Student: The target is a DnaJ-like protein from Pseudomonadota: MERMHTHYDNLKVARDAPPEVIRAAYKSLAHKYHPDRNQSNPDAARIMSLINIAYEELSDPVKRKLHDEWIRGQEKLQHMHPPEDVTSRIIPTVSQRM

The starting nanobody is: QVKLQQSGGGLVQPGGSLRLSCAASESISLPYTMGWYRQAPGNQRELVATITSNGDINYADSVKGRFTISRDNAKNTVYLQMNNLEPGDTAVYYCNLEIQFVFSPSYDYWGQGTQVTVSS

A model of the two together, with the target as the first chain:
């Protein structure tokens, strides 16, 4: 079963992680990518935005439940359409705006 | 795999209006950016307008005040309202969806394109 990327992956936590683990992961990543420590890293602002969104979604029990339901729906569709070969899963080019 | 279905477009006189639509085949519970790019013959593809899942909007300078991007979350659809069209707006318009990740490459999806022609 191929694993889809979720908000949990953006915080490097398990999908069943307790709230205190989610918060600790968020604090660690926010510290690592803080603008004060990343003045020469052009991706830091983008990364901070993504981890902030992931934390906002996973730290609220209602939003977390909705995200978990969405994940279950997506994985159910994957079972109805069995995994294809590698070529059908090629991710488009790394994000370069055209 | 997300599919983008575009609709709208066509031929209009200068000063006219058109509305483009782009429907995603499924809802997305991840951070994303949807938007419109355009390409005229002999030119590079250029950004027109984008809207993020958080509602942040960006426009190219050449269309500010004339074009409006909006989103209907219930339909997984973004719209581009194009007013006061000029011959320079003539191009193929492409819908784009980008899903960004911290520890993985972005996913990038493109619609089929729709022709907009503004005759002088």
């Amino acid at each position: 079963m191929e694993r889809m990327h979720t908000h949990y992956d953006n915080l490097k936590v398990a999908r069943d992680a307790p709230p205190e683990v989610i918060r600790a992961a968020y604090k660690s990543l926010a510290h690592k990518y803080h603008p004060d420590r990343n003045q020469s890293n052009p991706d830091a602002a983008r990364i901070m935005s993504l981890i902030n969104i992931a934390y906002e979604e996973l730290s609220d029990p209602v939003k977390r439940k909705l995200h978990d339901e969405w994940i279950r729906g997506q994985e159910k569709l994957q079972h109805m359409h069995p995994p294809e070969d590698v070529t059908s899963r090629i991710i488009p080019t790394v994000s370069q705006r055209m | 795999q997300v599919k983008l279905q575009q609709s709208g477009g066509g031929l209009v006189q200068p000063g006219g209006s058109l509305r483009l639509s782009c429907a995603a085949s499924e809802s997305i519970s991840l951070p994303y950016t949807m938007g419109w790019y355009r390409q005229a013959p002999g030119n590079q593809r250029e950004l027109v307008a984008t809207i993020t899942s958080n509602g942040d909007i960006n426009y190219a300078d050449s269309v500010k005040g004339r074009f409006t991007i909006s989103r209907d979350n219930a339909k997984n659809t973004v719209y581009l309202q194009m007013n006061n069209l000029e011959p320079g707006d003539t191009a193929v318009y492409y819908c784009n969806l980008e899903i960004q990740f911290v520890f993985s490459p972005s996913y990038d999806y493109w619609g089929q394109g729709t022709q907009v022609t503004v005759s002088s």

Tutor: All structures and changes in binding here are computed predictions, not measurements.

Student: Binder Leu30 rests against target Thr6, His7 and Trp70, Glu98 forms a salt bridge with target Arg97, and Gln100 meets target Arg46. Is L30N/E98D/Q100I expected to enhance or reduce affinity?

Tutor: To reduce it greatly. No reliable bound structure emerges. Polar asparagine may suit leucine's niche poorly, but the replacements are confounded.

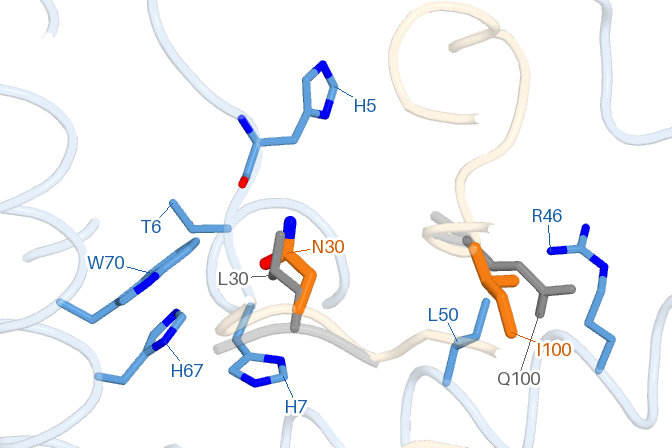
L30N and Q100I overlaid on the parent pose, old side chains gray and new orange, with target residues including His7, Arg46 and Trp70 in blue. Throughout, dashed lines are the polar contacts of just the one model drawn; a bond that most other predictions lack is treated as absent in the text.

Student: Would E98G/Q100E, changing those same partners of target Arg97 and Arg46, hurt binding?

Tutor: Yes, it's predicted to hurt badly, leaving the placement uncertain. Glutamate near an arginine sounds attractive, but glycine may loosen the binder's CDR3 loop.

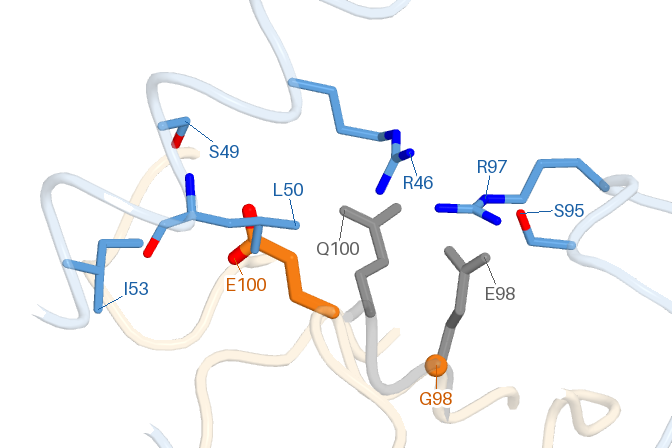
Q100E and E98G on the parent pose, near target Arg46, Leu50 and Arg97.

Student: Binder Val102 nestles among target Asn10, Ile47 and Leu50, with a backbone hydrogen bond to that asparagine. Ser106 grazes target Ile91. Is V102T/S106I worse than the parent sequence?

Tutor: Yes, far worse in prediction, with no dependable pose. Threonine keeps valine's shape but may put a hydroxyl in greasy surroundings.

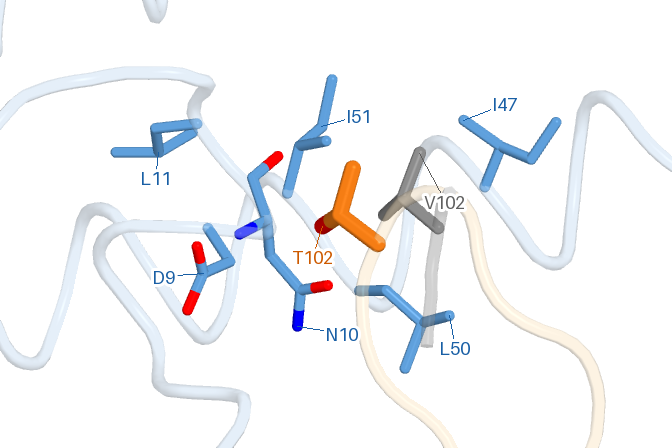
V102T on the parent pose, among target Asn10, Ile47 and Leu50.

Student: Binder Glu26 brushes target Gln74 and Leu77, while Phe103 lies against target Asn10 and Lys12. What's the likely effect of E26L/F103I?

Tutor: Likely a large loss. The new contacts are uncertain, though isoleucine may not cover the surface a flat ring does.

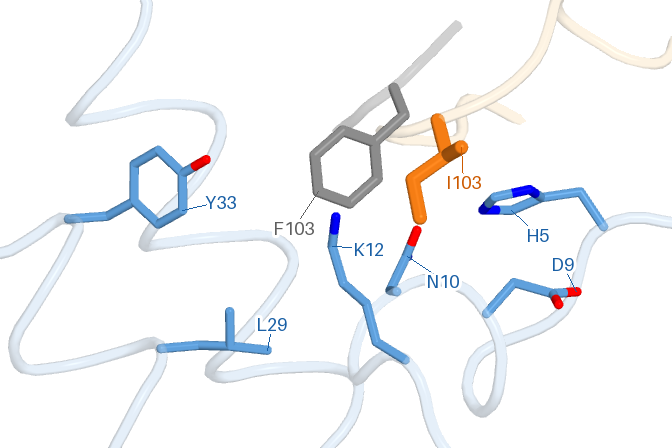
F103I beside target Asn10, Lys12 and Tyr33.

Student: Binder Ser27 has a backbone hydrogen bond with target Trp70, Pro31 sits against target His7, Leu50 and Ile53, and Glu98 pairs with target Arg97. Should S27M/P31L/E98P raise or lower affinity?

Tutor: It's expected to lower it sharply, without a trustworthy pose. Removing one proline and adding another could reshape both CDR1 and CDR3.

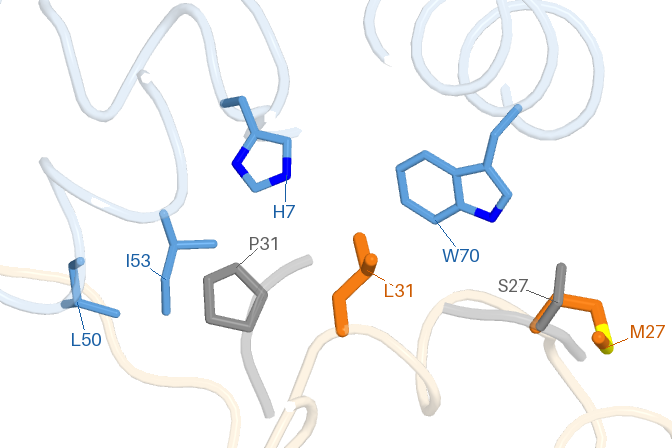
P31L and S27M on the parent pose, with target His7, Leu50, Ile53 and Trp70.

Student: Would S27V/S29V/E98Q hurt? Besides revisiting two of those positions, it changes binder Ser29, which hydrogen-bonds to target His7 and His67 and touches target Trp70.

Tutor: Yes, it's predicted to hurt severely, and the docking is unresolved. Two valines, branching close to the backbone, might distort CDR1.

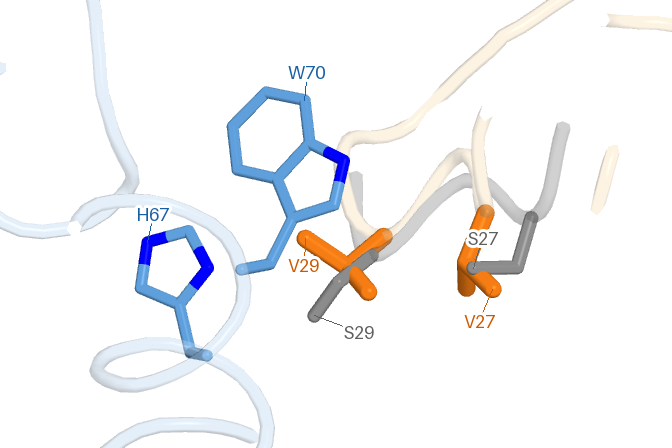
S29V and S27V near target His67 and Trp70.

Student: Binder Phe101 leans on target His5 and has a backbone hydrogen bond with target Arg46, whereas binder Glu26 is peripheral. Is E26S/F101L worse than the parent sequence?

Tutor: Yes, predicted to be worse, with uncertain geometry. Losing the ring against the histidine is one possible cause.

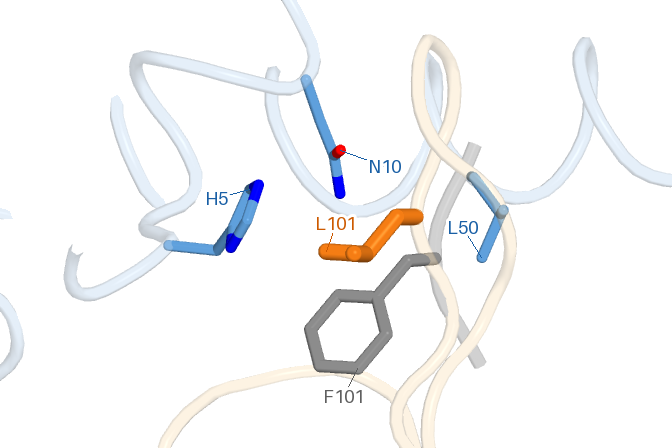
F101L with target His5, Asn10 and Leu50.

Student: What's the likely effect of S29D/F103Y/D108E? Binder Ser29 bonds to target His7 and His67, Phe103 meets target Asn10 and Lys12, and Asp108 touches target Pro92.

Tutor: Likely a steep loss, with no credible pose. Burying a new charge or hydroxyl could be costly.

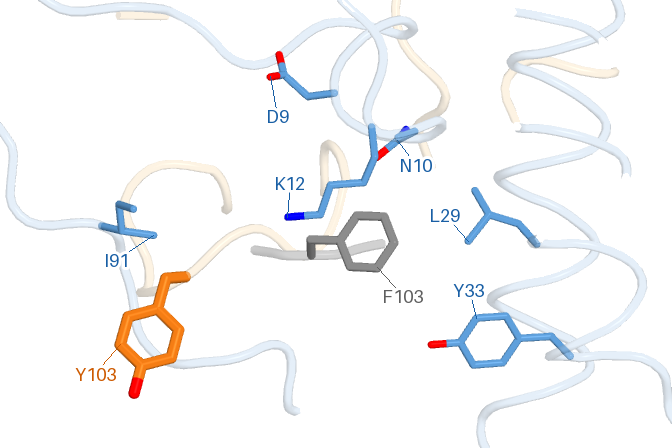
F103Y on the parent pose, near target Asn10, Lys12 and Tyr33.

Student: Binder Val102 fits against target Asn10, Ile47 and Leu50. Binder Ser104 contacts target His5, which Tyr107 only skims. Is V102F/S104N/Y107A expected to enhance or reduce affinity?

Tutor: To reduce it heavily. The arrangement is unclear, but phenylalanine may be too bulky for valine's pocket.

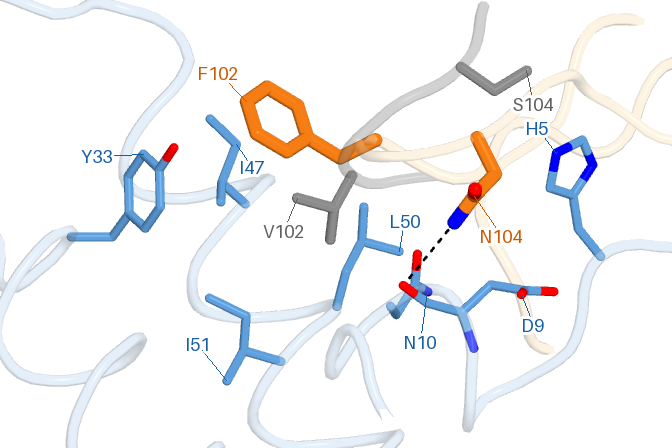
V102F and S104N with target His5, Asn10, Ile47 and Leu50.

Student: Would E26D/P31R hurt, shortening the peripheral binder Glu26 and replacing the proline against target His7, Leu50 and Ile53?

Tutor: Yes, it's predicted to hurt greatly, and no convincing complex forms. Long, charged arginine probably fits this largely nonpolar patch poorly.

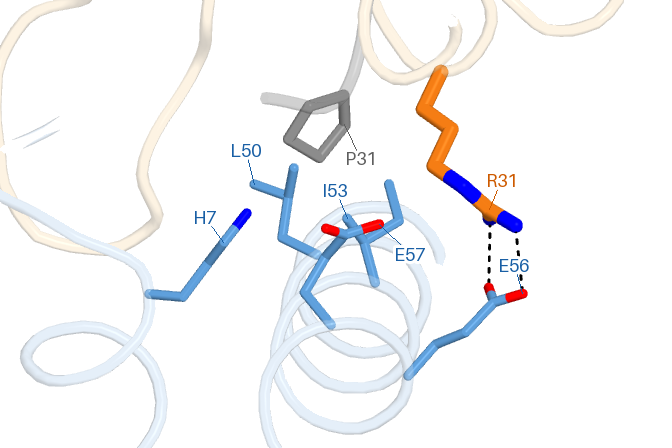
P31R near target His7, Leu50, Ile53 and Glu56.

Student: Binder Asn54 just reaches target Ile53, Glu98 pairs with target Arg97, and Gln100 meets target Arg46. Is N54R/E98K/Q100L worse than the parent sequence, still the starting nanobody?

Tutor: No, it's predicted to be better, and becomes the parent sequence. The binder shifts: its Arg54 lies against target Ile53 and forms a salt bridge with target Glu56, while Leu100 meets target Leu50. Binder Lys98 has no stable partner, and Asp108 leaves target Pro92. The new charge pair and hydrophobic contact plausibly outweigh those losses, though neither is isolated.

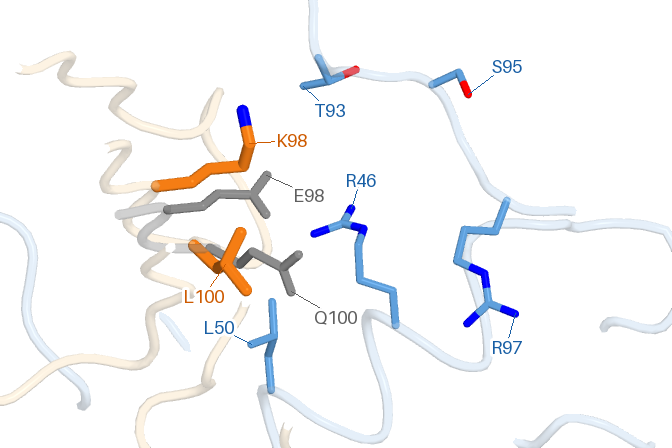
Q100L and E98K with target Arg46, Leu50 and Arg97.

Student: What's the likely effect of K98E, reverting that unpartnered lysine?

Tutor: Likely no real change, so Lys98 stays. Glutamate finds no lasting contact either, suggesting that the preceding gain comes from N54R, Q100L or both.

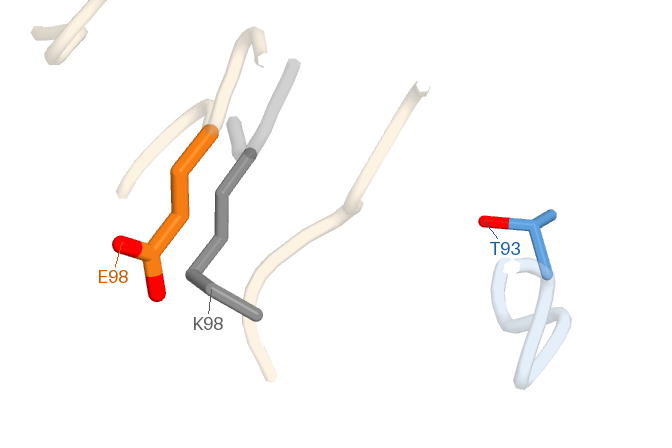
K98E near target Thr93.

Student: Binder Ser29 engages target His7, His67 and Trp70, and Phe101 engages target His5 and Arg46. Is S29L/F101R expected to enhance or reduce affinity?

Tutor: Expected to do neither, so the parent sequence stands. Binder Leu29 keeps target His7 and Trp70 but loses the bonds to His67. Binder Arg101 preserves both contacts, its flat guanidinium perhaps standing in for the ring. Elsewhere, binder Leu30 gains contact with target His7, and Ser104 loses a hydrogen bond to target His5. These changes may cancel.

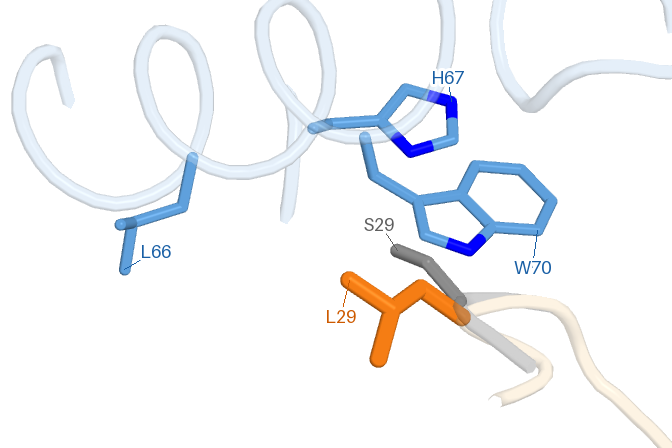
S29L beside target Leu66, His67 and Trp70.

Student: In the parent sequence, Leu30 touches target Thr6 and Trp70, while binder Asn58 and Lys98 lack steady partners. Would L30T/N58E/K98L hurt?

Tutor: Yes, it's predicted to hurt badly, with no reliable placement. Threonine may be too short and polar to replace leucine, although the other replacements could contribute.

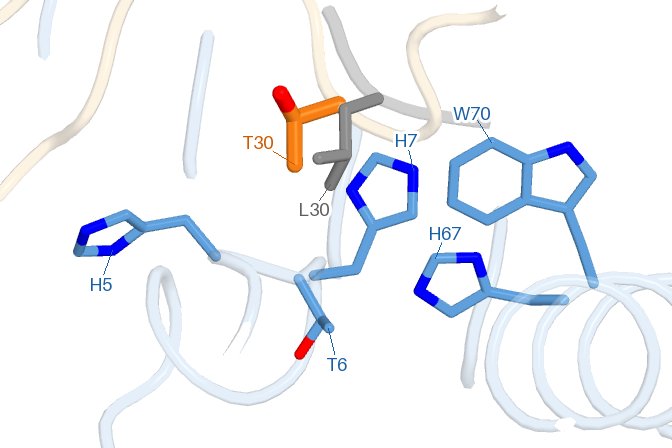
L30T among target Thr6, His7 and Trp70.

Student: Is L30F alone, against the same target Thr6 and Trp70, worse than the parent sequence?

Tutor: Yes, predicted to be far worse, and its pose is doubtful. Hydrophobicity alone seems insufficient: this niche probably needs leucine's size and shape.

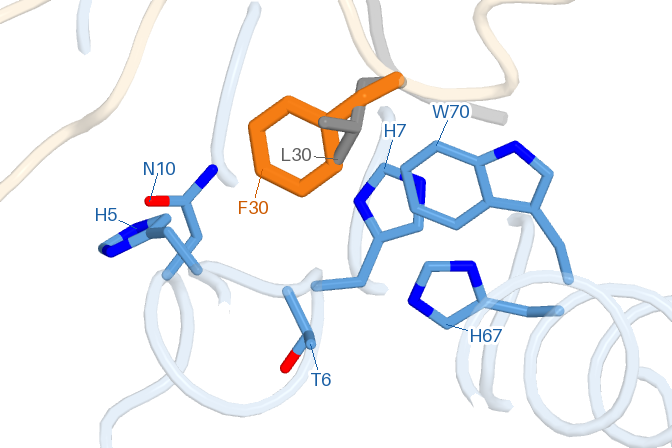
L30F among target Thr6, His7, His67 and Trp70.

Student: Binder Ser104 both touches and hydrogen-bonds to target His5. What's the likely effect of S104K?

Tutor: Likely a gain in binding, and it joins the parent sequence. The pose moves, and binder Lys104 rests against target His5 without the hydrogen bond. Its longer carbon chain may offer a better packing surface.

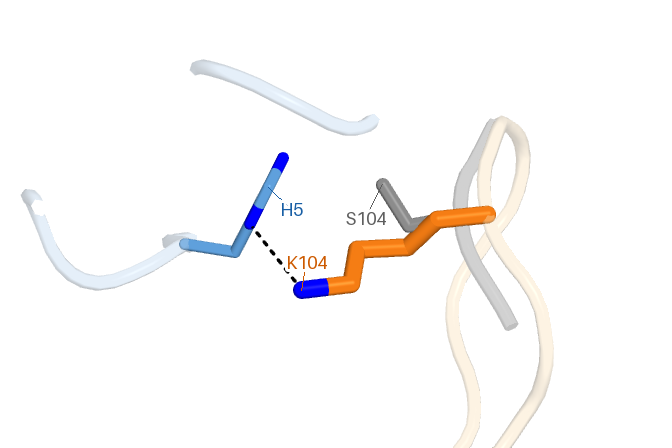
S104K beside target His5.

Student: Binder Ser106 and Tyr107 now make no persistent target contact. Is S106P/Y107E expected to enhance or reduce affinity?

Tutor: Expected to enhance it, so both replacements carry forward. The binder shifts, but neither new residue holds the target, so contacts don't explain the gain. Proline might stiffen CDR3 helpfully.

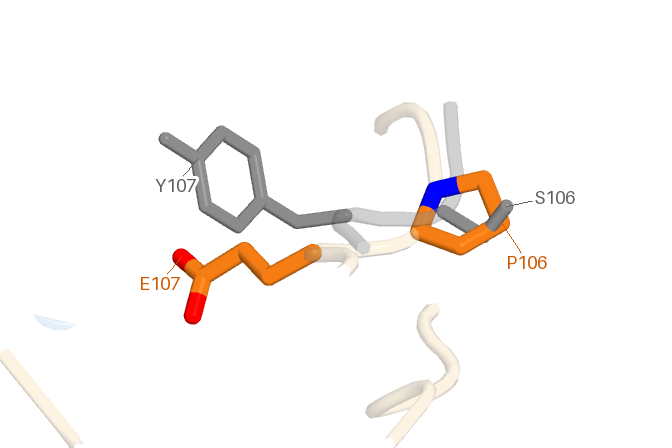
Y107E and S106P, with no target residue close enough to draw.

Student: Binder Ser27 has its backbone bond with target Trp70, which binder Ile28 grazes, and Phe101 meets target His5 and Arg46. Would S27L/I28L/F101T hurt?

Tutor: Yes, it's predicted to hurt greatly, although those contacts survive. In a shifted pose, binder Ser29 loses its backbone bond with target His67, while binder Leu30 gains target His5 and binder Phe103 gains target Leu29. The lost bond or threonine's smaller surface may matter.

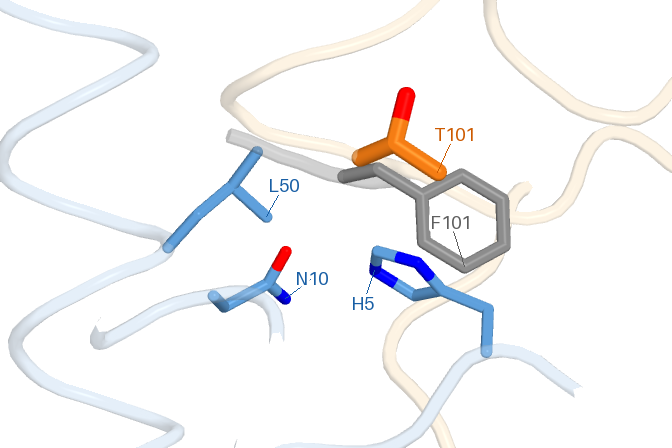
F101T with target His5, Asn10 and Leu50.

Student: Is F101L alone, replacing the ring against target His5, worse than the parent sequence?

Tutor: Yes, far worse in prediction. Binder Leu101 retains target His5 and Arg46, and binder Leu30 also reaches that histidine, so the contacts don't explain it. Since arginine is tolerated alongside S29L, this position may prefer a large side chain with a flat end.

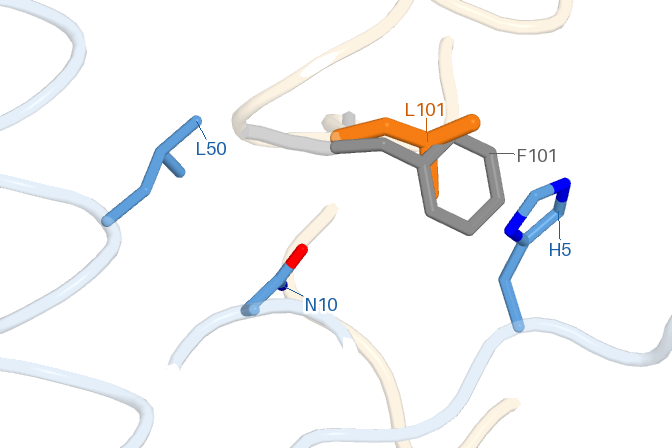
F101L near target His5, Asn10 and Leu50.

Student: Which design is best overall?

Tutor: The one carrying N54R, E98K, Q100L, S104K, S106P and Y107E, predicted to bind far better than the start, with a confidently modelled interface: QVKLQQSGGGLVQPGGSLRLSCAASESISLPYTMGWYRQAPGNQRELVATITSRGDINYADSVKGRFTISRDNAKNTVYLQMNNLEPGDTAVYYCNLKILFVFKPPEDYWGQGTQVTVSS

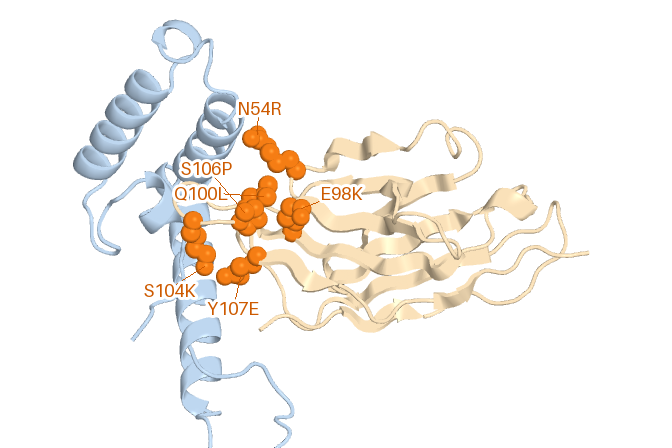
The final complex, target pale blue and binder pale orange, with side chains that differ from the start as orange spheres.

Student: What does this target want from a binder?

Tutor: In CDR1, the predictions favor backbone hydrogen bonds linking Ser27 and Ser29 to target Trp70, His7 and His67. They also favor Leu30 against target Thr6, His7 and Trp70, and compact Pro31 against target Leu50 and Ile53. In CDR2, long, positive Arg54 suits target Glu56, though it arrives together with Leu100, which covers target Leu50.

In CDR3, they favor small, nonpolar Val102 among target Asn10, Ile47, Leu50 and Ile51, aromatic Phe103 against target Asn10 and Lys12, and Phe101 and Lys104 against target His5. Binder Pro106 and Glu107 seem to help indirectly as a pair, while position 98 accepts either charge.

The clearest things to avoid are phenylalanine at binder position 30 and leucine at 101. Polar residues at 30 or 102, bulky ones at 31 or 102, and replacements of Phe103 also look unfavorable, but that evidence comes only from designs with several changes.